Sequence changes in a nanobody designed against a zinc/iron-chelating domain-containing protein

The target was a zinc/iron-chelating domain-containing protein from Gammaproteobacteria, of which the sequence used may represent a single domain. The site lay in its C-terminal portion and comprised largely hydrophobic strands, an acidic loop and flanking helices. The binder was a nanobody (VHH). All structures were modeled, and every effect on binding was a prediction drawn from those models rather than a measurement.

Target sequence: MTRQCQPCTACCDGWVQITVKGCEAYPGHPCPHSTGQGCDDYENRPVNPCRNFECAWIKQGSRLPDDFRPDECGALVIDHVLTWEGLVVDLAVPVGREIPEKTLNWLMQEAEKKMRPLIYQMQDPEVDELEKNPLTLAYGPPAFQQWVMQQQAEGRKLW

Starting nanobody sequence: QGQLVESGGGLVQPGGSLRLSCADAGSNPNTLYTGWYRQAPGKERELVARIAINGRIRYADFVKGRFTISRDNAKSTLYLQMNSLKPEDTAMYYCAKGVLPGPQRKYTYWGQGTRVTVSA

Co-folded model of the target and the binder:
Amino acid sequence: MTRQCQPCTACCDGWVQITVKGCEAYPGHPCPHSTGQGCDDYENRPVNPCRNFECAWIKQGSRLPDDFRPDECGALVIDHVLTWEGLVVDLAVPVGREIPEKTLNWLMQEAEKKMRPLIYQMQDPEVDELEKNPLTLAYGPPAFQQWVMQQQAEGRKLW
Amino acid sequence: QGQLVESGGGLVQPGGSLRLSCADAGSNPNTLYTGWYRQAPGKERELVARIAINGRIRYADFVKGRFTISRDNAKSTLYLQMNSLKPEDTAMYYCAKGVLPGPQRKYTYWGQGTRVTVSA
Repeated sequence: MTRQCQPCTACCDGWVQITVKGCEAYPGHPCPHSTGQGCDDYENRPVNPCRNFECAWIKQGSRLPDDFRPDECGALVIDHVLTWEGLVVDLAVPVGREIPEKTLNWLMQEAEKKMRPLIYQMQDPEVDELEKNPLTLAYGPPAFQQWVMQQQAEGRKLW
Repeated sequence: QGQLVESGGGLVQPGGSLRLSCADAGSNPNTLYTGWYRQAPGKERELVARIAINGRIRYADFVKGRFTISRDNAKSTLYLQMNSLKPEDTAMYYCAKGVLPGPQRKYTYWGQGTRVTVSA
């Protein structure tokens, strides 16, 4: 194991919505134990969600570059959040309001190369406040993009 | 743009109602929102109401519950029900669609507009 999460706190800072010991974390509402430099209760982390969660970057055999630690590249990638038409679909959430263009371009190229469509999120650019449920966008075959748009417009949860 | 077509504008008396429709004939990837804007003579274009792709609705403060935005996804049509109309609601009303194709910057597509006139 050559990769370490520290000092990354992206999964604790609310960019991925989780509940830790009854406290809900979401954009603008980080886990109370996230200090911005680590977890201040690290040794007492619950098995779910904290100990069991591995972002795509930290996982053994990760295909992501070394500089794609979420706090470095601005995105947290979660593999295989759903399957669409037999294709594995991955999720990228921003560390912040949106995924940086360079990072998103790389993820899109990787999605094409591996034939794994991508869903990704961003905050509504017309709203200054961080919203709990960001906008969900799609990259992949045109039918996949239409499918994601339709599911979201109809209020259906995708993952 | 030729993707959005508004209808339903007209002349009404104060206190009256109109229902605006916006047909979306285009297919665009990654629509962020659809909404209604208005522009009165000598004023800047301003938001009236908007639905984000995730269903979240926002209204301008001046709406104060008088207008209701809705969307019929099966017909690809956006509506604005306008009630309790006032002379200050007189404006050209535009349908708008915000899109984000890939990592590119946001684009906004506009319809040609439909005129609403509220006068005694």

Residues were numbered sequentially along each chain, without an antibody numbering scheme. In the starting model, nanobody Asn30 and Leu32 (CDR1) and Ile53 and Asn54 (CDR2) lay along the target strand bearing Leu135 and Leu137. Nanobody Arg50, Arg56, Arg58 and Lys106 formed salt bridges with the acidic loop, while Pro103 (CDR3) rested on a target helix. Each candidate was built from and compared with the current lead, initially the starting design.

1. The changes N30D and Y33F, both in CDR1, were together predicted to weaken binding. Nanobody Asn30 had rested against target Leu137 and hydrogen-bonded to the backbone of Ala138, while nanobody Tyr33 had lain against target Glu126. The candidate could not be placed reliably on the target, so its new contacts were unknown. Aspartate lacks the amide donor of asparagine and adds negative charge near an acidic site, and phenylalanine lacks the tyrosine hydroxyl. Either difference could have mattered, and neither change was kept.

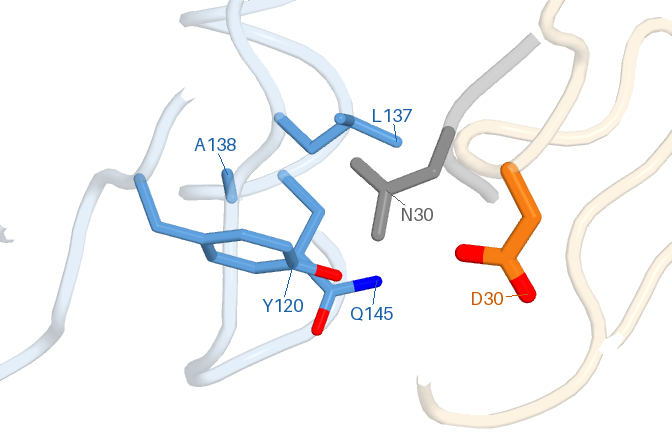
The N30D change near target Tyr120, Leu137, Ala138 and Gln145, with the old side chain in gray, the new one in orange and target residues in blue, as in all close-ups. Each close-up shows one of several predicted models, with close polar atoms joined by dashes; the description keeps to bonds found in a majority of the models.

2. Predicted binding was reduced by the CDR2 pair I53V and R58E. Nanobody Ile53 had contacted target Leu135, Met149 and Gln152, and nanobody Arg58 had lain on target Val127 while forming a salt bridge with Glu131. No dependable model of the new complex emerged. Repulsion between the introduced glutamate and the acidic loop was a plausible cause, although the shorter valine may also have contributed. The starting design remained the current lead.

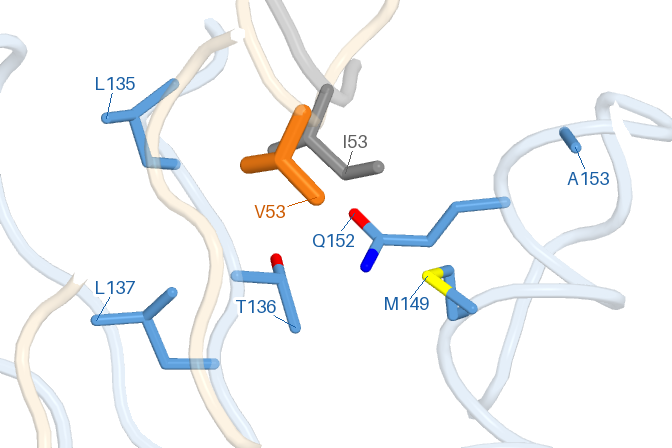
The I53V change beside target Leu135, Met149 and Gln152.

3. Combining N28T in CDR1 with N54Y in CDR2 gave a predicted loss of binding. Nanobody Asn28 had only grazed target Met149, whereas nanobody Asn54 had hydrogen-bonded to the backbone of target Asn133 and contacted Leu135 and Gln152. The candidate's position on the target was uncertain. A bulky aromatic ring probably could not reproduce the short amide's backbone bond, but the pairing left the two effects unresolved. The candidate was set aside.

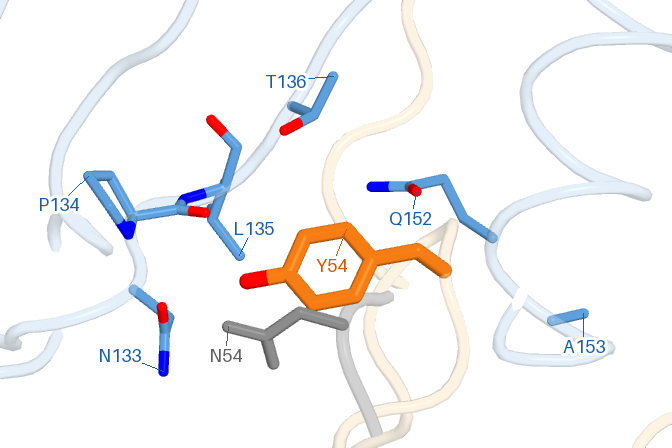
The N54Y change with target Asn133, Pro134, Leu135 and Gln152.

4. The single CDR2 change I53N was predicted to strengthen binding. Isoleucine had offered only packing, against target Leu135, Met149 and Gln152. Asparagine kept the Leu135 contact and added a hydrogen bond to the backbone of target Thr136, suggesting that this strand offered a polar group that a hydrocarbon side chain could not satisfy. Other nanobody residues adjusted as well: Asn54 gained a hydrogen bond to target Glu131, Arg56 a salt bridge to target Glu129, and framework Asn73 a contact with target Ala153. These gains apparently outweighed the loss of the Asn54 contact with target Gln152 and of the Arg58 bridge to target Glu131. This candidate became the current lead.

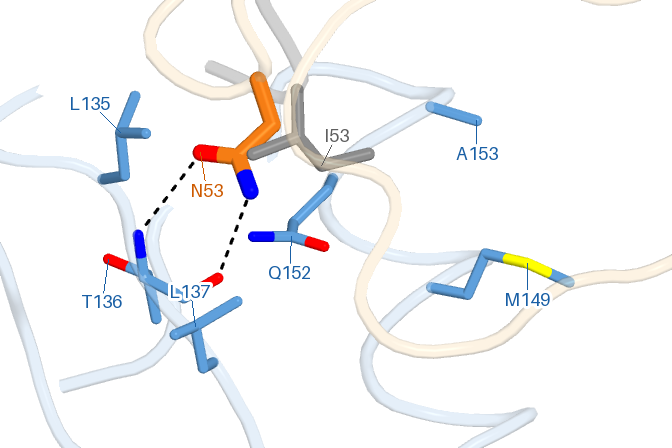
The I53N change among target Leu135, Thr136, Met149 and Gln152.

5. With R56L in CDR2, predicted binding was essentially unchanged. Nanobody Arg56 had formed salt bridges with target Glu129 and Glu131, whereas leucine made only glancing contact with Glu131. The bridges may have contributed little net energy, as often happens when charged groups can interact nearly as well with water. The current lead retained Arg56.

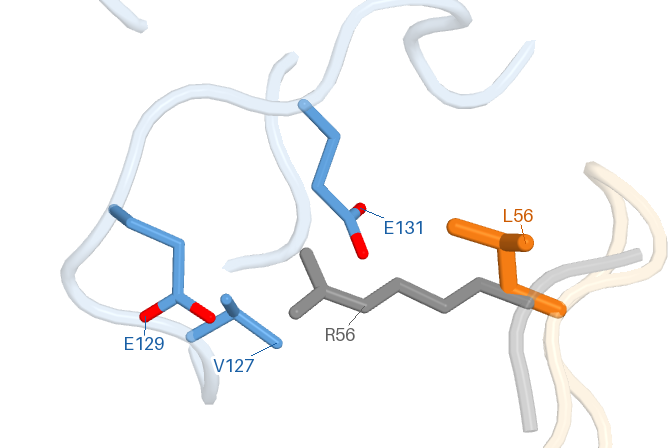
The R56L change near target Val127, Glu129 and Glu131.

6. Introducing Y33R in CDR1 and N54R in CDR2 was predicted to diminish binding sharply. Nanobody Tyr33 had only brushed target Glu126 in the current lead, but nanobody Asn54 had hydrogen-bonded to target Glu131 and the Asn133 backbone while touching Leu135. Modeling gave no trustworthy bound arrangement. Although arginines might seem suited to an acidic surface, their length may have disrupted the close fit at position 54, the surroundings of position 33, or both. Neither change was carried forward.

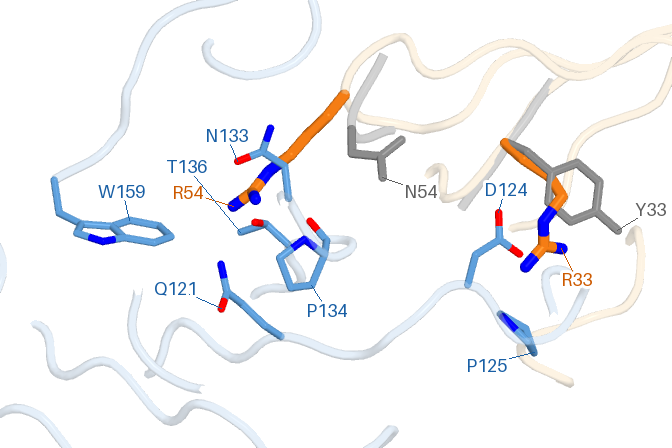
The N54R and Y33R changes, superimposed on the earlier design's pose, with target Asp124, Pro125, Asn133 and Pro134.

7. The CDR1 change N28M left predicted binding about the same. Methionine, like the asparagine it replaced, made only marginal contact with target Met149, and neighboring nanobody Ser27 lost its hydrogen bond to target Gln146. The longer hydrophobic side chain apparently found no further surface to bury at this edge of the interface. The change was not adopted.

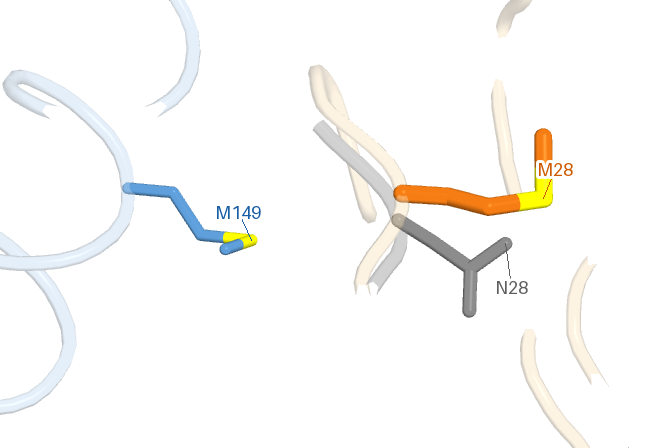
The N28M change next to target Met149.

8. A candidate carrying N53S in CDR2 and P103T in CDR3 showed reduced predicted binding. Serine lost the asparagine's hydrogen bond to the target Thr136 backbone and only skimmed the nearby surface. Threonine gave up the proline's packing against target Leu104 and Met108, making just a faint contact with Glu101. Elsewhere, nanobody Asn30 gained contact with target Ala138, but nanobody Pro29, Asn54 and Arg56 lost interactions with target Gln145, Glu131 and Glu129, respectively. Serine was probably too short to reach the strand, and threonine perhaps less suited to the hydrophobic helix face, though their shares in the result could not be separated. The current lead stood.

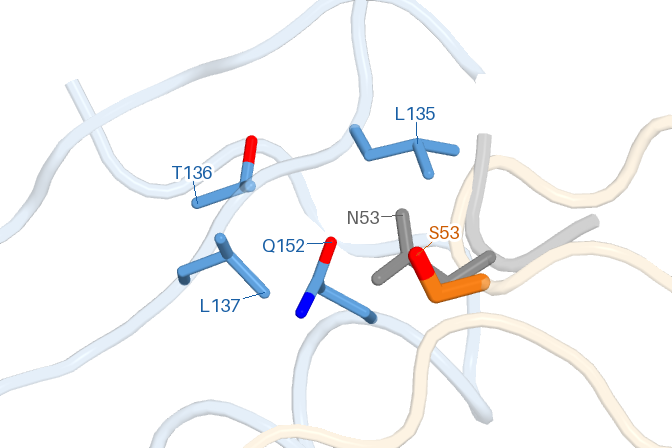
The N53S change with target Leu135, Thr136, Leu137 and Gln152.

9. The CDR2 changes N53M and R56Y produced a large predicted loss. They removed the amide that had bonded to the target Thr136 backbone and the charge that had paired with target Glu129 and Glu131. The new side chains' contacts could not be assigned with confidence. Because leucine had been tolerated at position 56, losing that charge was unlikely to be the whole explanation. Methionine at position 53, the bulk of tyrosine, or the combination could have been responsible, and both changes were dropped.

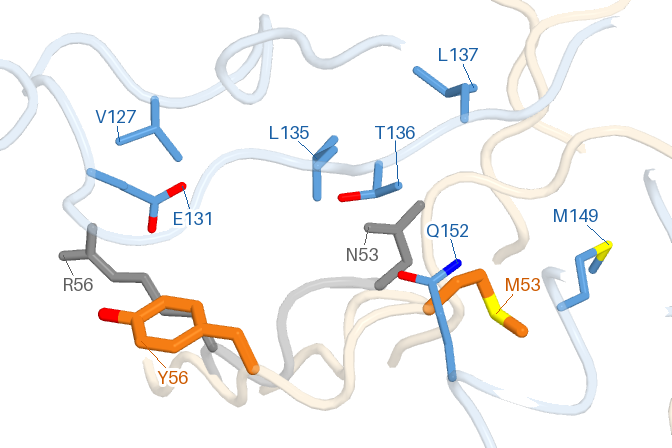
The N53M and R56Y changes near target Val127, Glu131, Leu135 and Thr136.

10. Together, L32W in CDR1 and A52E in CDR2 were predicted to weaken binding greatly. Nanobody Leu32 had sat on target Leu135 and Leu137, and nanobody Ala52 had lightly touched target Asp124 and Leu135. The candidate adopted no well-defined position on the target. Tryptophan may have been too large for the leucine patch, while glutamate would have brought both bulk and like charge close to Asp124. The current lead was retained.

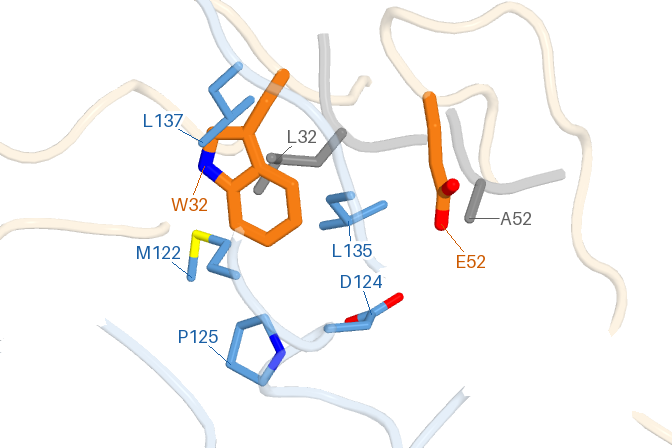
The L32W and A52E changes with target Met122, Asp124, Leu135 and Leu137.

11. Predicted binding was improved by N28T in CDR1 combined with L100Q in CDR3. Threonine preserved the slight contact with target Met149. Nanobody Leu100 had merely grazed target Tyr120, Met122 and Leu137, whereas glutamine settled against Met122, and nanobody Pro103 gained contact with target Glu101. The longer, flexible glutamine may have reached the strand surface more easily. The new contacts arose in CDR3, but neither change was tested alone, so neither could take the credit. Both were carried into the current lead.

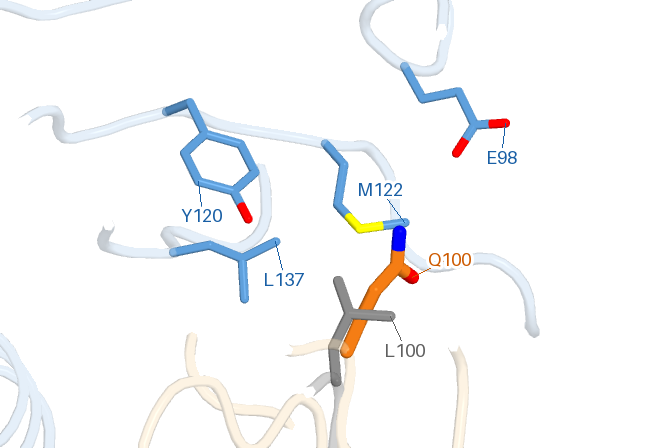
The L100Q change among target Glu98, Tyr120, Met122 and Leu137.

12. The pair P29F in CDR1 and Q104H in CDR3 was predicted to boost binding. Nanobody Pro29 had contacted target Gln145 and Met149, whereas phenylalanine found no consistent partner on the target. Nanobody Gln104 had touched only target Glu101, but histidine lay against Glu98, Pro100 and Glu101 and hydrogen-bonded to the backbones of Ile99 and Glu101. Nanobody Gln100 also gained contact with target Leu137, while Pro103 lost its contact with target Glu101. The flat imidazole ring, which can both donate and accept hydrogen bonds, plausibly anchored CDR3 where the target loop entered a helix. An effect of replacing proline on the shape of CDR1 could not be excluded. Both changes joined the current lead.

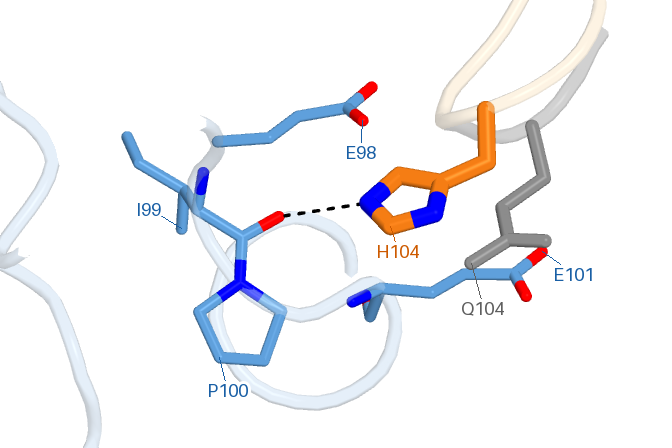
The Q104H change beside target Glu98, Ile99, Pro100 and Glu101.

13. With N53L and R56K in CDR2, predicted binding was markedly reduced. In the current lead, nanobody Asn53 had hydrogen-bonded to target Gln152 as well as the Thr136 backbone, and nanobody Arg56 had paired with target Glu131. The altered complex could not be modeled convincingly. Lysine preserves positive charge, whereas leucine resembles asparagine in shape but cannot form side-chain hydrogen bonds. Loss of the amide was thus a reasonable, though unisolated, explanation. Neither change was kept.

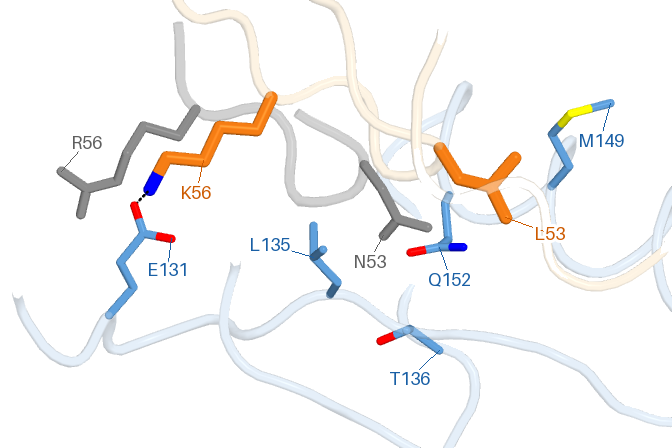
The N53L and R56K changes with target Glu131, Leu135, Thr136 and Gln152.

14. The CDR3 change G98E made no appreciable difference to predicted binding. Neither glycine nor glutamate at this nanobody position engaged the target persistently, but contacts shifted elsewhere. Nanobody Tyr33 gained packing and a hydrogen bond with target Asp124, and nanobody Arg50 gained a salt bridge with target Glu126. Conversely, nanobody Leu32 lost contact with target Leu135, and His104 lost its interactions with target Glu98 and Ile99. These shifts may have roughly canceled, and the current lead kept glycine.

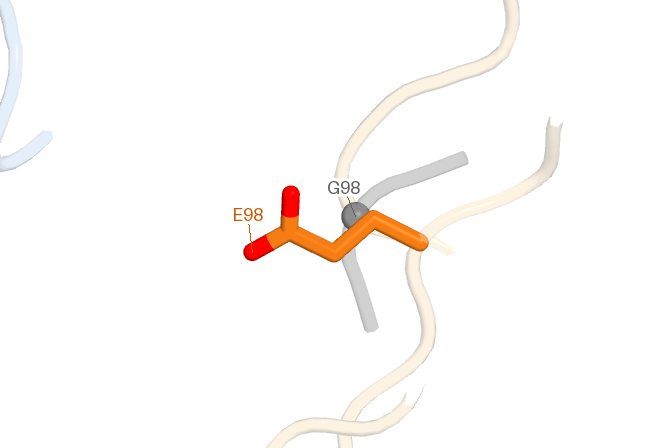
The G98E change, with no target residue near enough to be drawn.

15. After Q100I in CDR3, predicted binding was effectively unchanged. Isoleucine rested against target Leu137 just as glutamine had, while nanobody His104 lost its hydrogen bond to the target Glu101 backbone. Position 100 therefore seemed to supply packing that did not depend on an amide. The change was not carried forward.

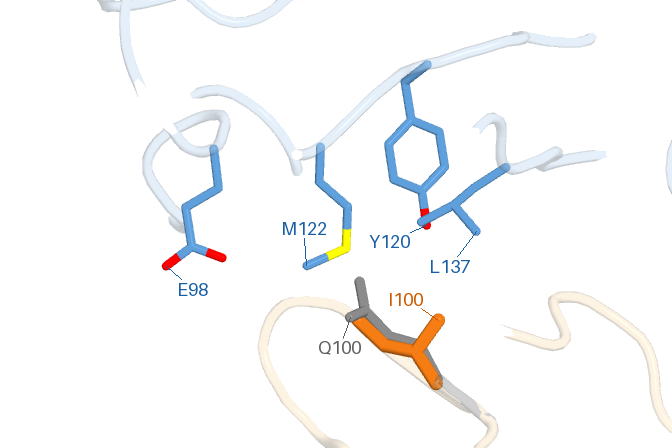
The Q100I change near target Glu98, Tyr120, Met122 and Leu137.

The best design overall was candidate 12, which carried N28T, P29F, I53N, L100Q and Q104H. Its predicted binding was greatly improved over that of the starting design, although the modeled interface was only moderately confident.

Final nanobody sequence: QGQLVESGGGLVQPGGSLRLSCADAGSTFNTLYTGWYRQAPGKERELVARIANNGRIRYADFVKGRFTISRDNAKSTLYLQMNSLKPEDTAMYYCAKGVQPGPHRKYTYWGQGTRVTVSA

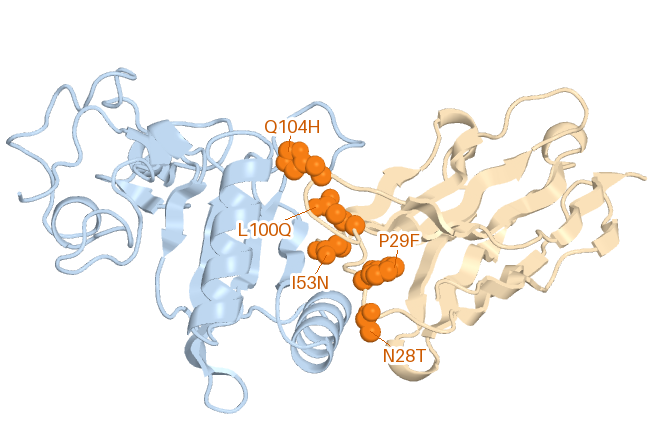
The whole final complex, with the target in pale blue, the nanobody in pale orange and the side chains that differ from the start as orange spheres.

Taken together, the predictions favored a binder that combined hydrogen bonds to the target backbone with compact hydrophobic packing. Nanobody asparagines at positions 30, 53 and 54 bonded to the backbone of target Ala138, Thr136 and Asn133, respectively. The evidence was clearest at position 53, where introducing asparagine alone gave a predicted gain and every paired change that removed it gave a predicted loss. The favored design also placed Leu32 on target Leu135 and Leu137, Pro103 on target Leu104 and Met108, and the polar ring of His104 along target Glu98 to Glu101, although these positions were varied only in pairs.

Nanobody Arg50, Arg56 and Arg58 faced the acidic loop, yet position 56 tolerated leucine, just as position 100 accepted glutamine or isoleucine and peripheral position 28 accepted several side chains. With the caveat that the evidence came from paired changes, the predictions argued against acidic residues at positions 30, 52 and 58, against large side chains at positions 32 and 54, and against exchanging the amide at position 53 for a shorter or hydrophobic group.